Shaping a minibinder against Streptococcus YdeA

The binder covers a largely helical patch on the putative protease YdeA from Streptococcus. Leucines, tyrosines and phenylalanines make up much of this surface, along with a lysine and a glutamate.

Target sequence: MKIAVLLYPACSLQETTTLTSALCLSFGQSLDYLASEKKVYTSEEGLQVIPDFTFKEVQNVKYDCIILPGTLEPLVSLYDSRLISFLERIDTRRTIVAAISSSPMFLGKADLLRSRYYTGGLYMELVEYFSFLEKETFLHQPVVKDKNIITAIGFAYVEFSQTVLNALGLEVPSDFFLRKNSYTSEELTYHLEITDYQEILQEIL

Starting binder, 80 residues: GKDFEEMVQEILKRLKEQGVPIENKEEAELFIAFNIIKSLQRRLGVEESNKRSSSGEPYPDEEFEEVAKEVIEKAKKYFS

This is the structural model for those sequences.
């Protein structure tokens, strides 16, 4: 599959890493990290990250999924025409667009929320004031999926991850991300499986 | 008193009267709106600010003037 994760100033890595870890480690997917410029971006957590490509460089790539983290500085990106133009060109009939926390605002600006139910970590004063955010279709739910548009409140990053994986046809158990209240010592003990151990020995020897 | 929309519009008007360069009206309104919300949350606390907003009741003129002073000061720095 072709999967993109967007980067912009002060983006939240935490809100997307549950999902991106599962995509890479559990399902063997490669991710394209995209941004407006080929430069170092600083996440909201203070990590320095570098995109793989700019939005211009991938203008002819057809993604199966595009993942938008939230950001502490949504105004900076909301008025970045390179980001908004990239979003405007997405064919949501074929591409799943998943936005968490403040980033549903970018979908609104790009006119991707027209006639779609959605949610987000959005101040209701903004939803009521700005015409690119429709009050009538805003739902007070942790995660909303309406066709290929998935939106979430920032704290719901686990449910967001499950919803995106399911939408991609990547089956996960209902408890895939859940933690137990307690564990036995054996449950916390890692062993090589016998087949892996034998393969490692053949390579060494 | 003023409702939320009237507060945004009045602050935008005052910024223009003071010669602040506003090239994108929507961006300016968003900046003002965000800073009104933050000012109210700081002054009233998050829970009380949310109650006031949800009630739809106009904000008292004295409260608006305190908020407007703070937001205008921030906007002058942002749009300069």
């Amino acid at each position: 599959m072709k999967i993109a994760v967007l980067l912009y100033p002060a983006c939240s890595l935490q809100e997307t890493t549950t999902l991106t870890s599962a995509l890479c480690l559990s399902f063997g997917q490669s991710l394209d990290y995209l941004a407006s410029e080929k430069k170092v971006y600083t996440s909201e957590e203070g990590l320095q990250v570098i995109p793989d490509f700019t939005f211009k460089e991938v203008q002819n790539v057809k993604y199966d999924c595009i993942i938008l983290p939230g950001t502490l500085e949504p105004l900076v990106s909301l008025y970045d025409s390179r980001l908004i133009s990239f979003l405007e060109r997405i064919d949501t009939r074929r591409t799943i667009v998943a936005a968490i926390s403040s980033s549903p605002m970018f979908l609104g600006k790009a006119d991707l929320l027209r006639s779609r139910y959605y949610t987000g970590g959005l101040y209701m004063e903004l939803v009521e004031y700005f015409s690119f955010l429709e009050k009538e279709t805003f739902l007070h739910q942790p995660v909303v999926k309406d066709k290929n548009i998935i939106t979430a409140i920032g704290f719901a990053y686990v449910e967001f991850s499950q919803t995106v994986l399911n939408a991609l046809g990547l089956e996960v158990p209902s408890d895939f991300f859940l933690r137990k209240n307690s564990y036995t010592s054996e449950e916390l003990t890692y062993h090589l499986e016998i087949t892996d151990y034998q393969e490692i020995l053949q390579e060494i020897l | 008193g003023k409702d939320f929309e009237e507060m945004v519009q009045e602050i935008l008007k005052r910024l223009k009267e003071q010669g602040v360069p506003i090239e994108n009206k929507e961006e300016a309104e968003l900046f003002i709106a965000f800073n009104i919300i933050k000012s109210l949350q700081r002054r009233l606390g998050v829970e009380e600010s949310n109650k006031r907003s949800s009630s739809g009741e106009p904000y008292p003129d004295e409260e608006f003037e305190e908020v407007a002073k703070e937001v205008i000061e921030k906007a002058k720095k942002y749009f300069s």

Every structure and every effect on binding here is computed, not measured. Each candidate modifies the template, meaning the best design so far. Changes are always in the binder, and target residues are marked as such.

If the I37R candidate were made, would it lose grip on the target?

Prediction: Yes, its grip would loosen greatly. In helix 2, I37 rests against target Y123, E125 and L126. Arginine yields no reliable bound model, perhaps because its long, charged side chain suits this partly greasy spot poorly.

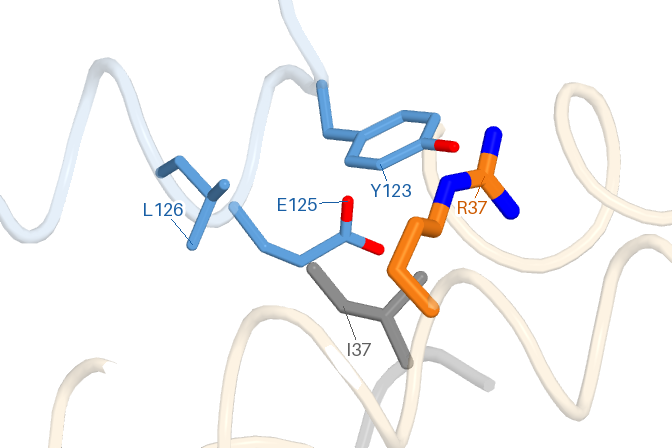
I37R beside target Y123, E125 and L126, with the old side chain gray, the new one orange and target residues blue. Each close-up shows one of several predicted models, with close polar atoms joined by dashes; a bond that most other predictions lack is treated as absent in the text.

Is K38E worse at binding than the template?

Prediction: Yes, far worse. K38, in helix 2, hydrogen-bonds to target Y123. Glutamate is shorter and oppositely charged, so it may miss that bond, but its placement is uncertain.

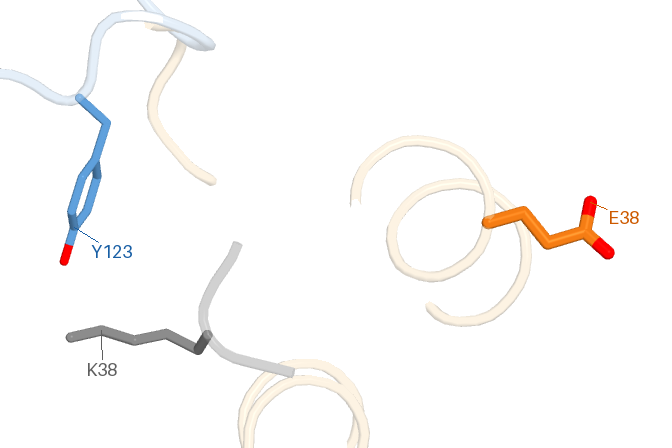
K38E overlaid on the template, near target Y123.

Does F34S with S53E help, hurt or make no difference?

Prediction: It hurts badly. F34 in helix 2 touches target L75, Y123 and L126, while S53 in helix 3 hydrogen-bonds to target E125. No dependable complex emerges, and either the missing ring or repulsion between glutamates could be responsible.

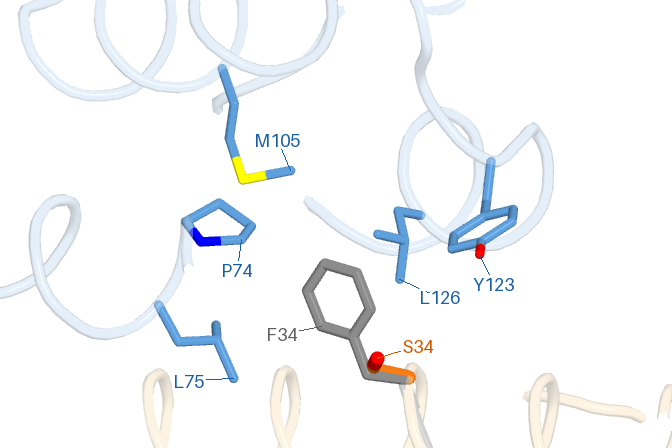
F34S overlaid on the template, near target L75, Y123 and L126.

How does V8I with E29S stack up against the template?

Prediction: Far behind it. V8 in helix 1 and E29 in helix 2 both meet target Y129, the glutamate through a hydrogen bond. The candidate cannot be placed reliably. Isoleucine may crowd the tyrosine, or serine may fall short of it.

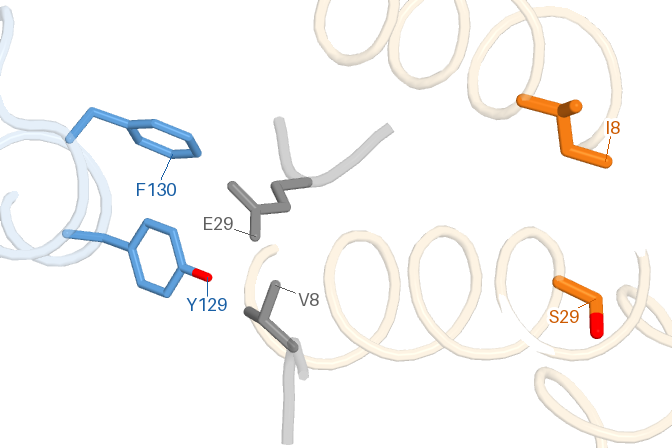
V8I and E29S overlaid on the template, near target Y129 and F130.

Is F4E with S53A bad news for binding?

Prediction: Yes, binding suffers heavily. F4 in helix 1 lies against target E125 and Y129. The pair puts a negative charge near target E125 and removes the serine hydroxyl that bonds to it. Either could matter, and the bound arrangement is unresolved.

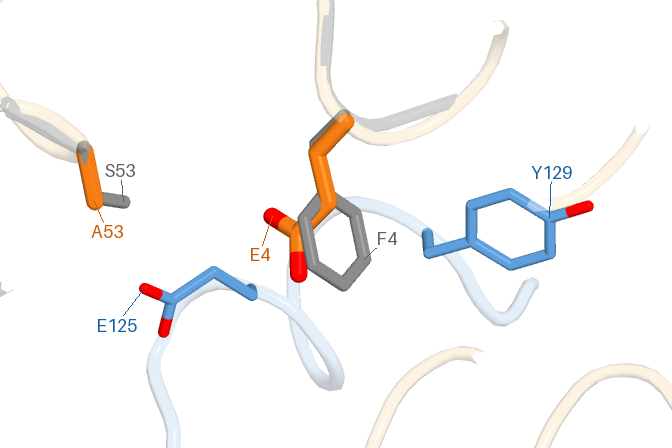
F4E and S53A overlaid on the template, near target E125 and Y129.

Would V8F loosen the binder's grip?

Prediction: Yes, sharply. The compact valine fits against target Y129, where a phenyl ring may be too bulky, though there is no trustworthy structure to check.

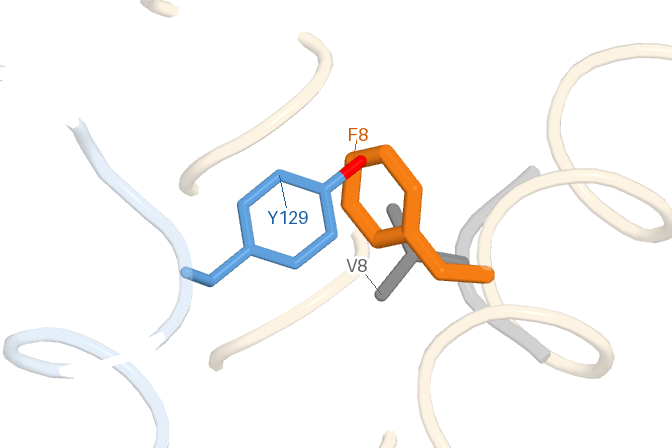
V8F overlaid on the template, near target Y129.

Is F4E with E26W a weaker binder than the template?

Prediction: Yes, much weaker. E26 in helix 2 hydrogen-bonds to target Y79 and forms a salt bridge with target K109. Tryptophan cannot keep that bridge, and the binder's F4 ring goes too. No clear binding mode appears, and the two effects cannot be separated.

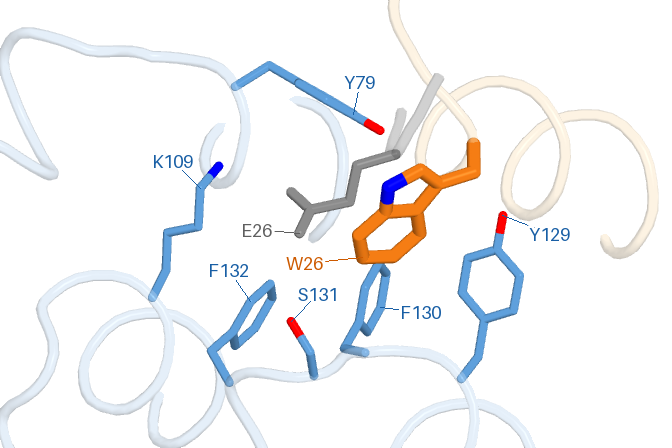
E26W with target Y79, K109, F130 and F132.

How does E47K with S49Y rate: helpful, harmful or neutral?

Prediction: Very helpful. Neither helix 3 position has a steady target contact beforehand. Y49 now hydrogen-bonds to target E125, while K47 still has no lasting partner. Binder Q41 gains a hydrogen bond and packing with target Y123, F34 trades target L75 and Y123 for P74, and L30 leaves target L126. Tyrosine's longer reach is a plausible cause, but neither change is tested alone. Both enter the template.

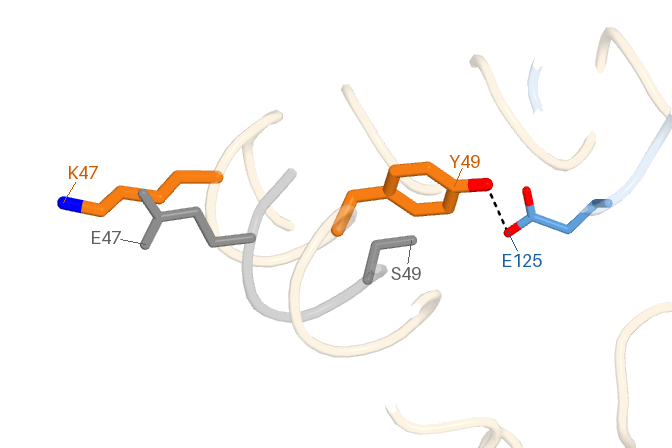
E47K and S49Y with target E125.

Where does L30F stand against this template?

Prediction: Ahead of it. In helix 2, L30 touches target L75, L78, Y79, F130 and F132. Phenylalanine gives up the last but adds target P74, M105 and L126, suggesting that it fills this hydrophobic hollow better. Binder E26 gains a backbone hydrogen bond to target Y79 and K38 bonds to target Y123, though F34 loses some packing. L30F is carried forward.

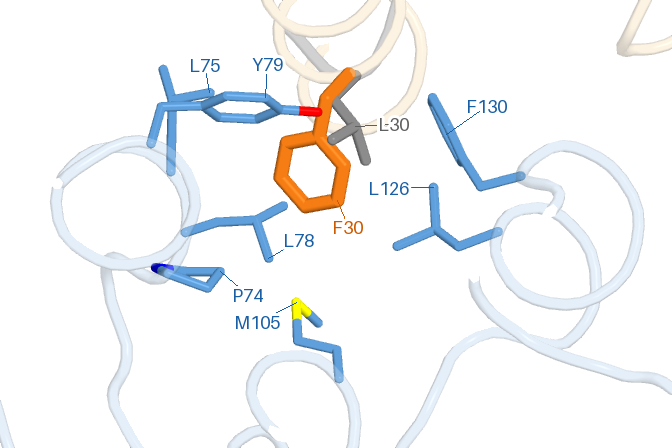
L30F among target P74, L75, L78, Y79, M105, L126 and F130.

Does I37Y with S53K spell trouble for binding?

Prediction: Yes, serious trouble. I37 nestles against target Y123 and L126, and S53 bonds to target E125. Both replacements are larger and might crowd these sites, but no convincing complex shows how.

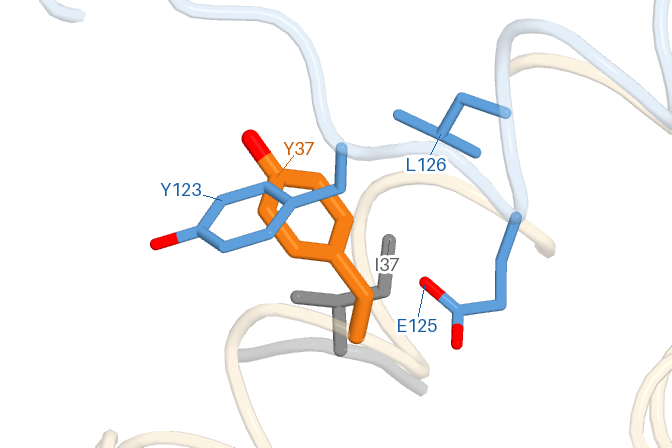
I37Y with target Y123, E125 and L126.

Would a candidate carrying F4W and F30Y lose grip?

Prediction: Yes, a great deal. W4 keeps target E125 but loses Y129, while Y30 loses target P74 and Y79. The backbone bond from binder E26 also disappears. The added hydroxyl may suit the hollow poorly, or tryptophan may fit awkwardly.

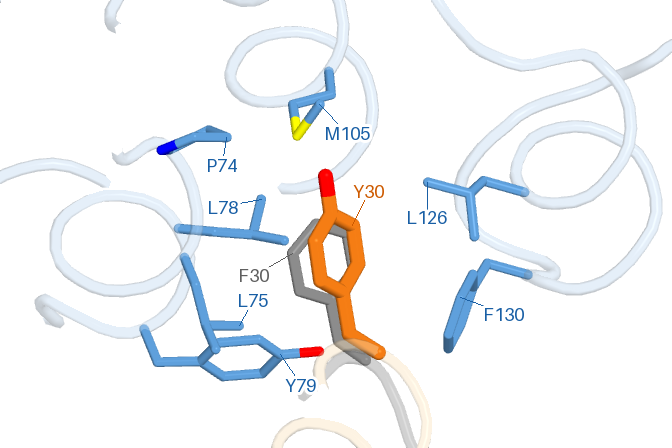
F30Y among target P74, L75, L78, Y79, M105, L126 and F130.

Does F34M bind worse than the template?

Prediction: No, they are comparable. The ring's contact with target P74 gives way to methionine's with target L126, and binder K38 loses its hydrogen bond. One greasy contact seems to stand in for another. The template keeps F34.

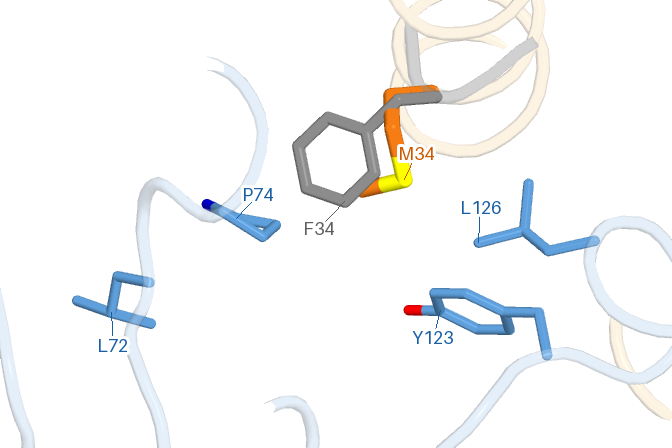
F34M with target L72, P74, Y123 and L126.

Is E27K a help, a hindrance or neutral?

Prediction: About neutral. Both side chains at this helix 2 position lean on target Y79, suggesting that their carbon stems matter more than their charge. E27 stays.

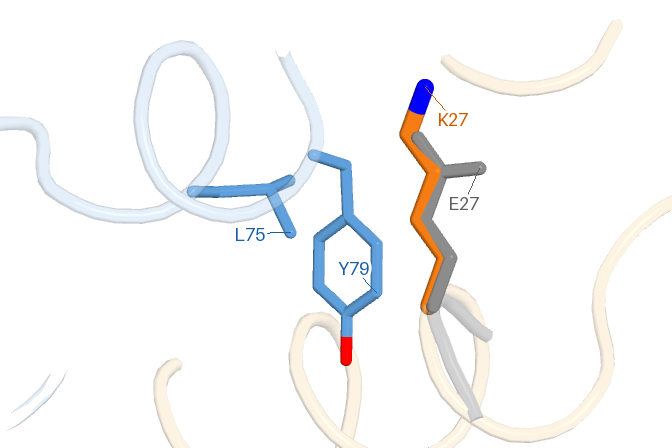
E27K with target L75 and Y79.

How does I37M compare with the template?

Prediction: Far behind. Methionine retains target Y123 and L126 and adds E125, but binder A33 loses target F130 and K38 loses its bond to target Y123. Isoleucine's branched shape may seat the helix in a way that hydrophobicity alone cannot.

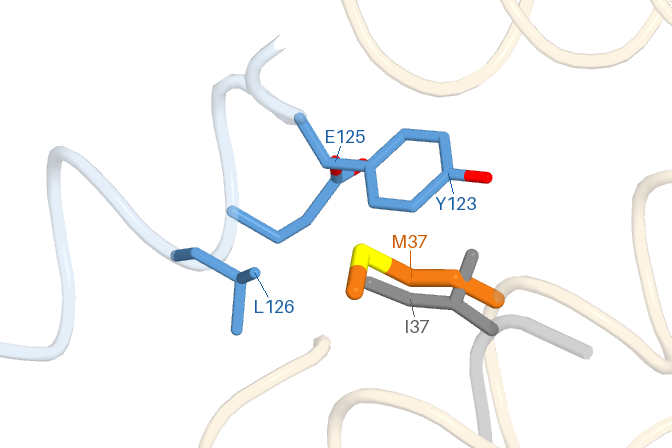
I37M with target Y123, E125 and L126.

Is E27S with F30D bad news?

Prediction: Yes, binding falls steeply. Serine offers target Y79 less surface, and aspartate puts a charge where the ring fills the hollow. Burying that charge is probably costly, although the changes come together and their contacts cannot be established.

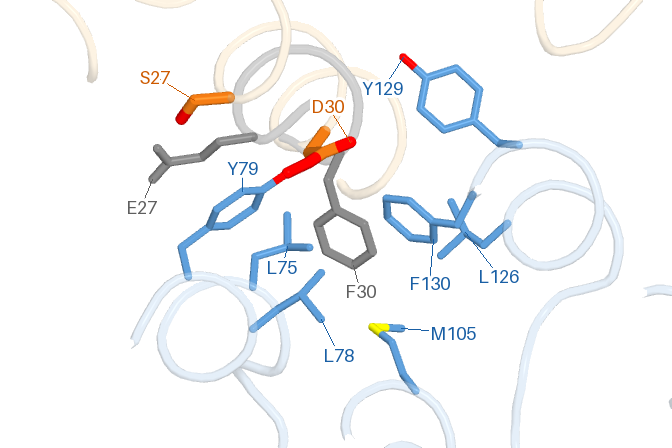
E27S and F30D with target L75, L78, Y79, M105 and F130.

Would E27D weaken the binder's hold?

Prediction: Yes, greatly. D27 still touches target Y79, adding a backbone hydrogen bond to it and a salt bridge to target K109. However, binder E26 loses its packing and both hydrogen bonds with target Y79. The new contacts apparently fail to repay the neighbor's loss.

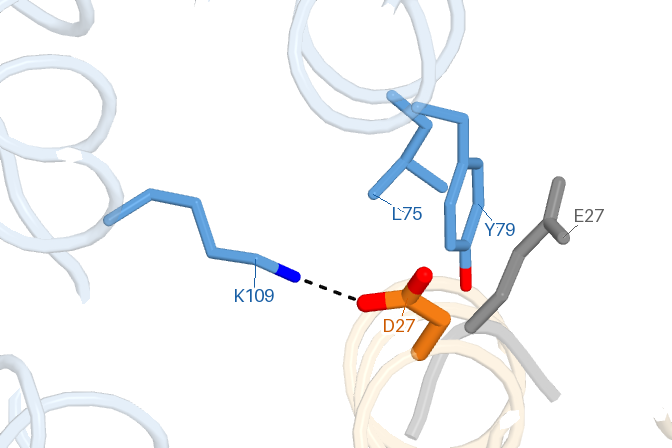
E27D with target L75, Y79 and K109.

The best design overall carries L30F, E47K and S49Y. It is predicted to bind far better than the start, with a confidently modelled interface.

Final sequence: GKDFEEMVQEILKRLKEQGVPIENKEEAEFFIAFNIIKSLQRRLGVKEYNKRSSSGEPYPDEEFEEVAKEVIEKAKKYFS

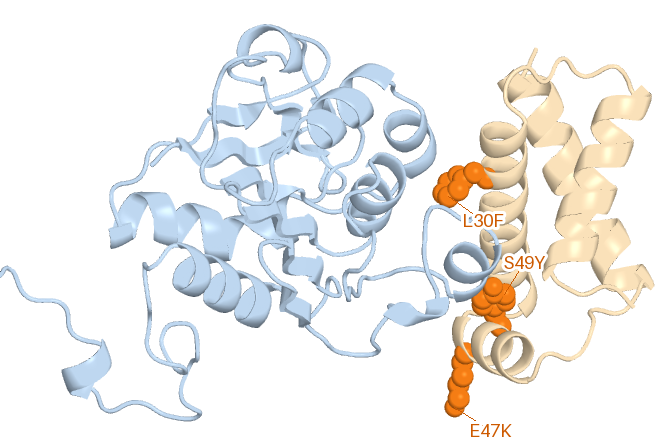
The final complex, with the target pale blue, the binder pale orange and the L30F, E47K and S49Y side chains as orange spheres.

The predictions favor a hydrophobic center on binder helix 2: phenylalanine at 30 for the hollow around target L78, M105 and F130, isoleucine at 37 against target Y123 and L126, and phenylalanine or methionine at 34. On helix 1, F4 and a small V8 cover target Y129.

Around that center, they favor polar partners: E26 for target Y79 and K109, E29 for target Y129, K38 and Q41 for target Y123, and S53 and Y49 (tested only with K47) for target E125. Binder position 27 accepts glutamate or lysine. The predictions argue against aspartate there, a bulky ring at 8, charge reversal at 38, methionine at 37, and charged residues in the hydrophobic center.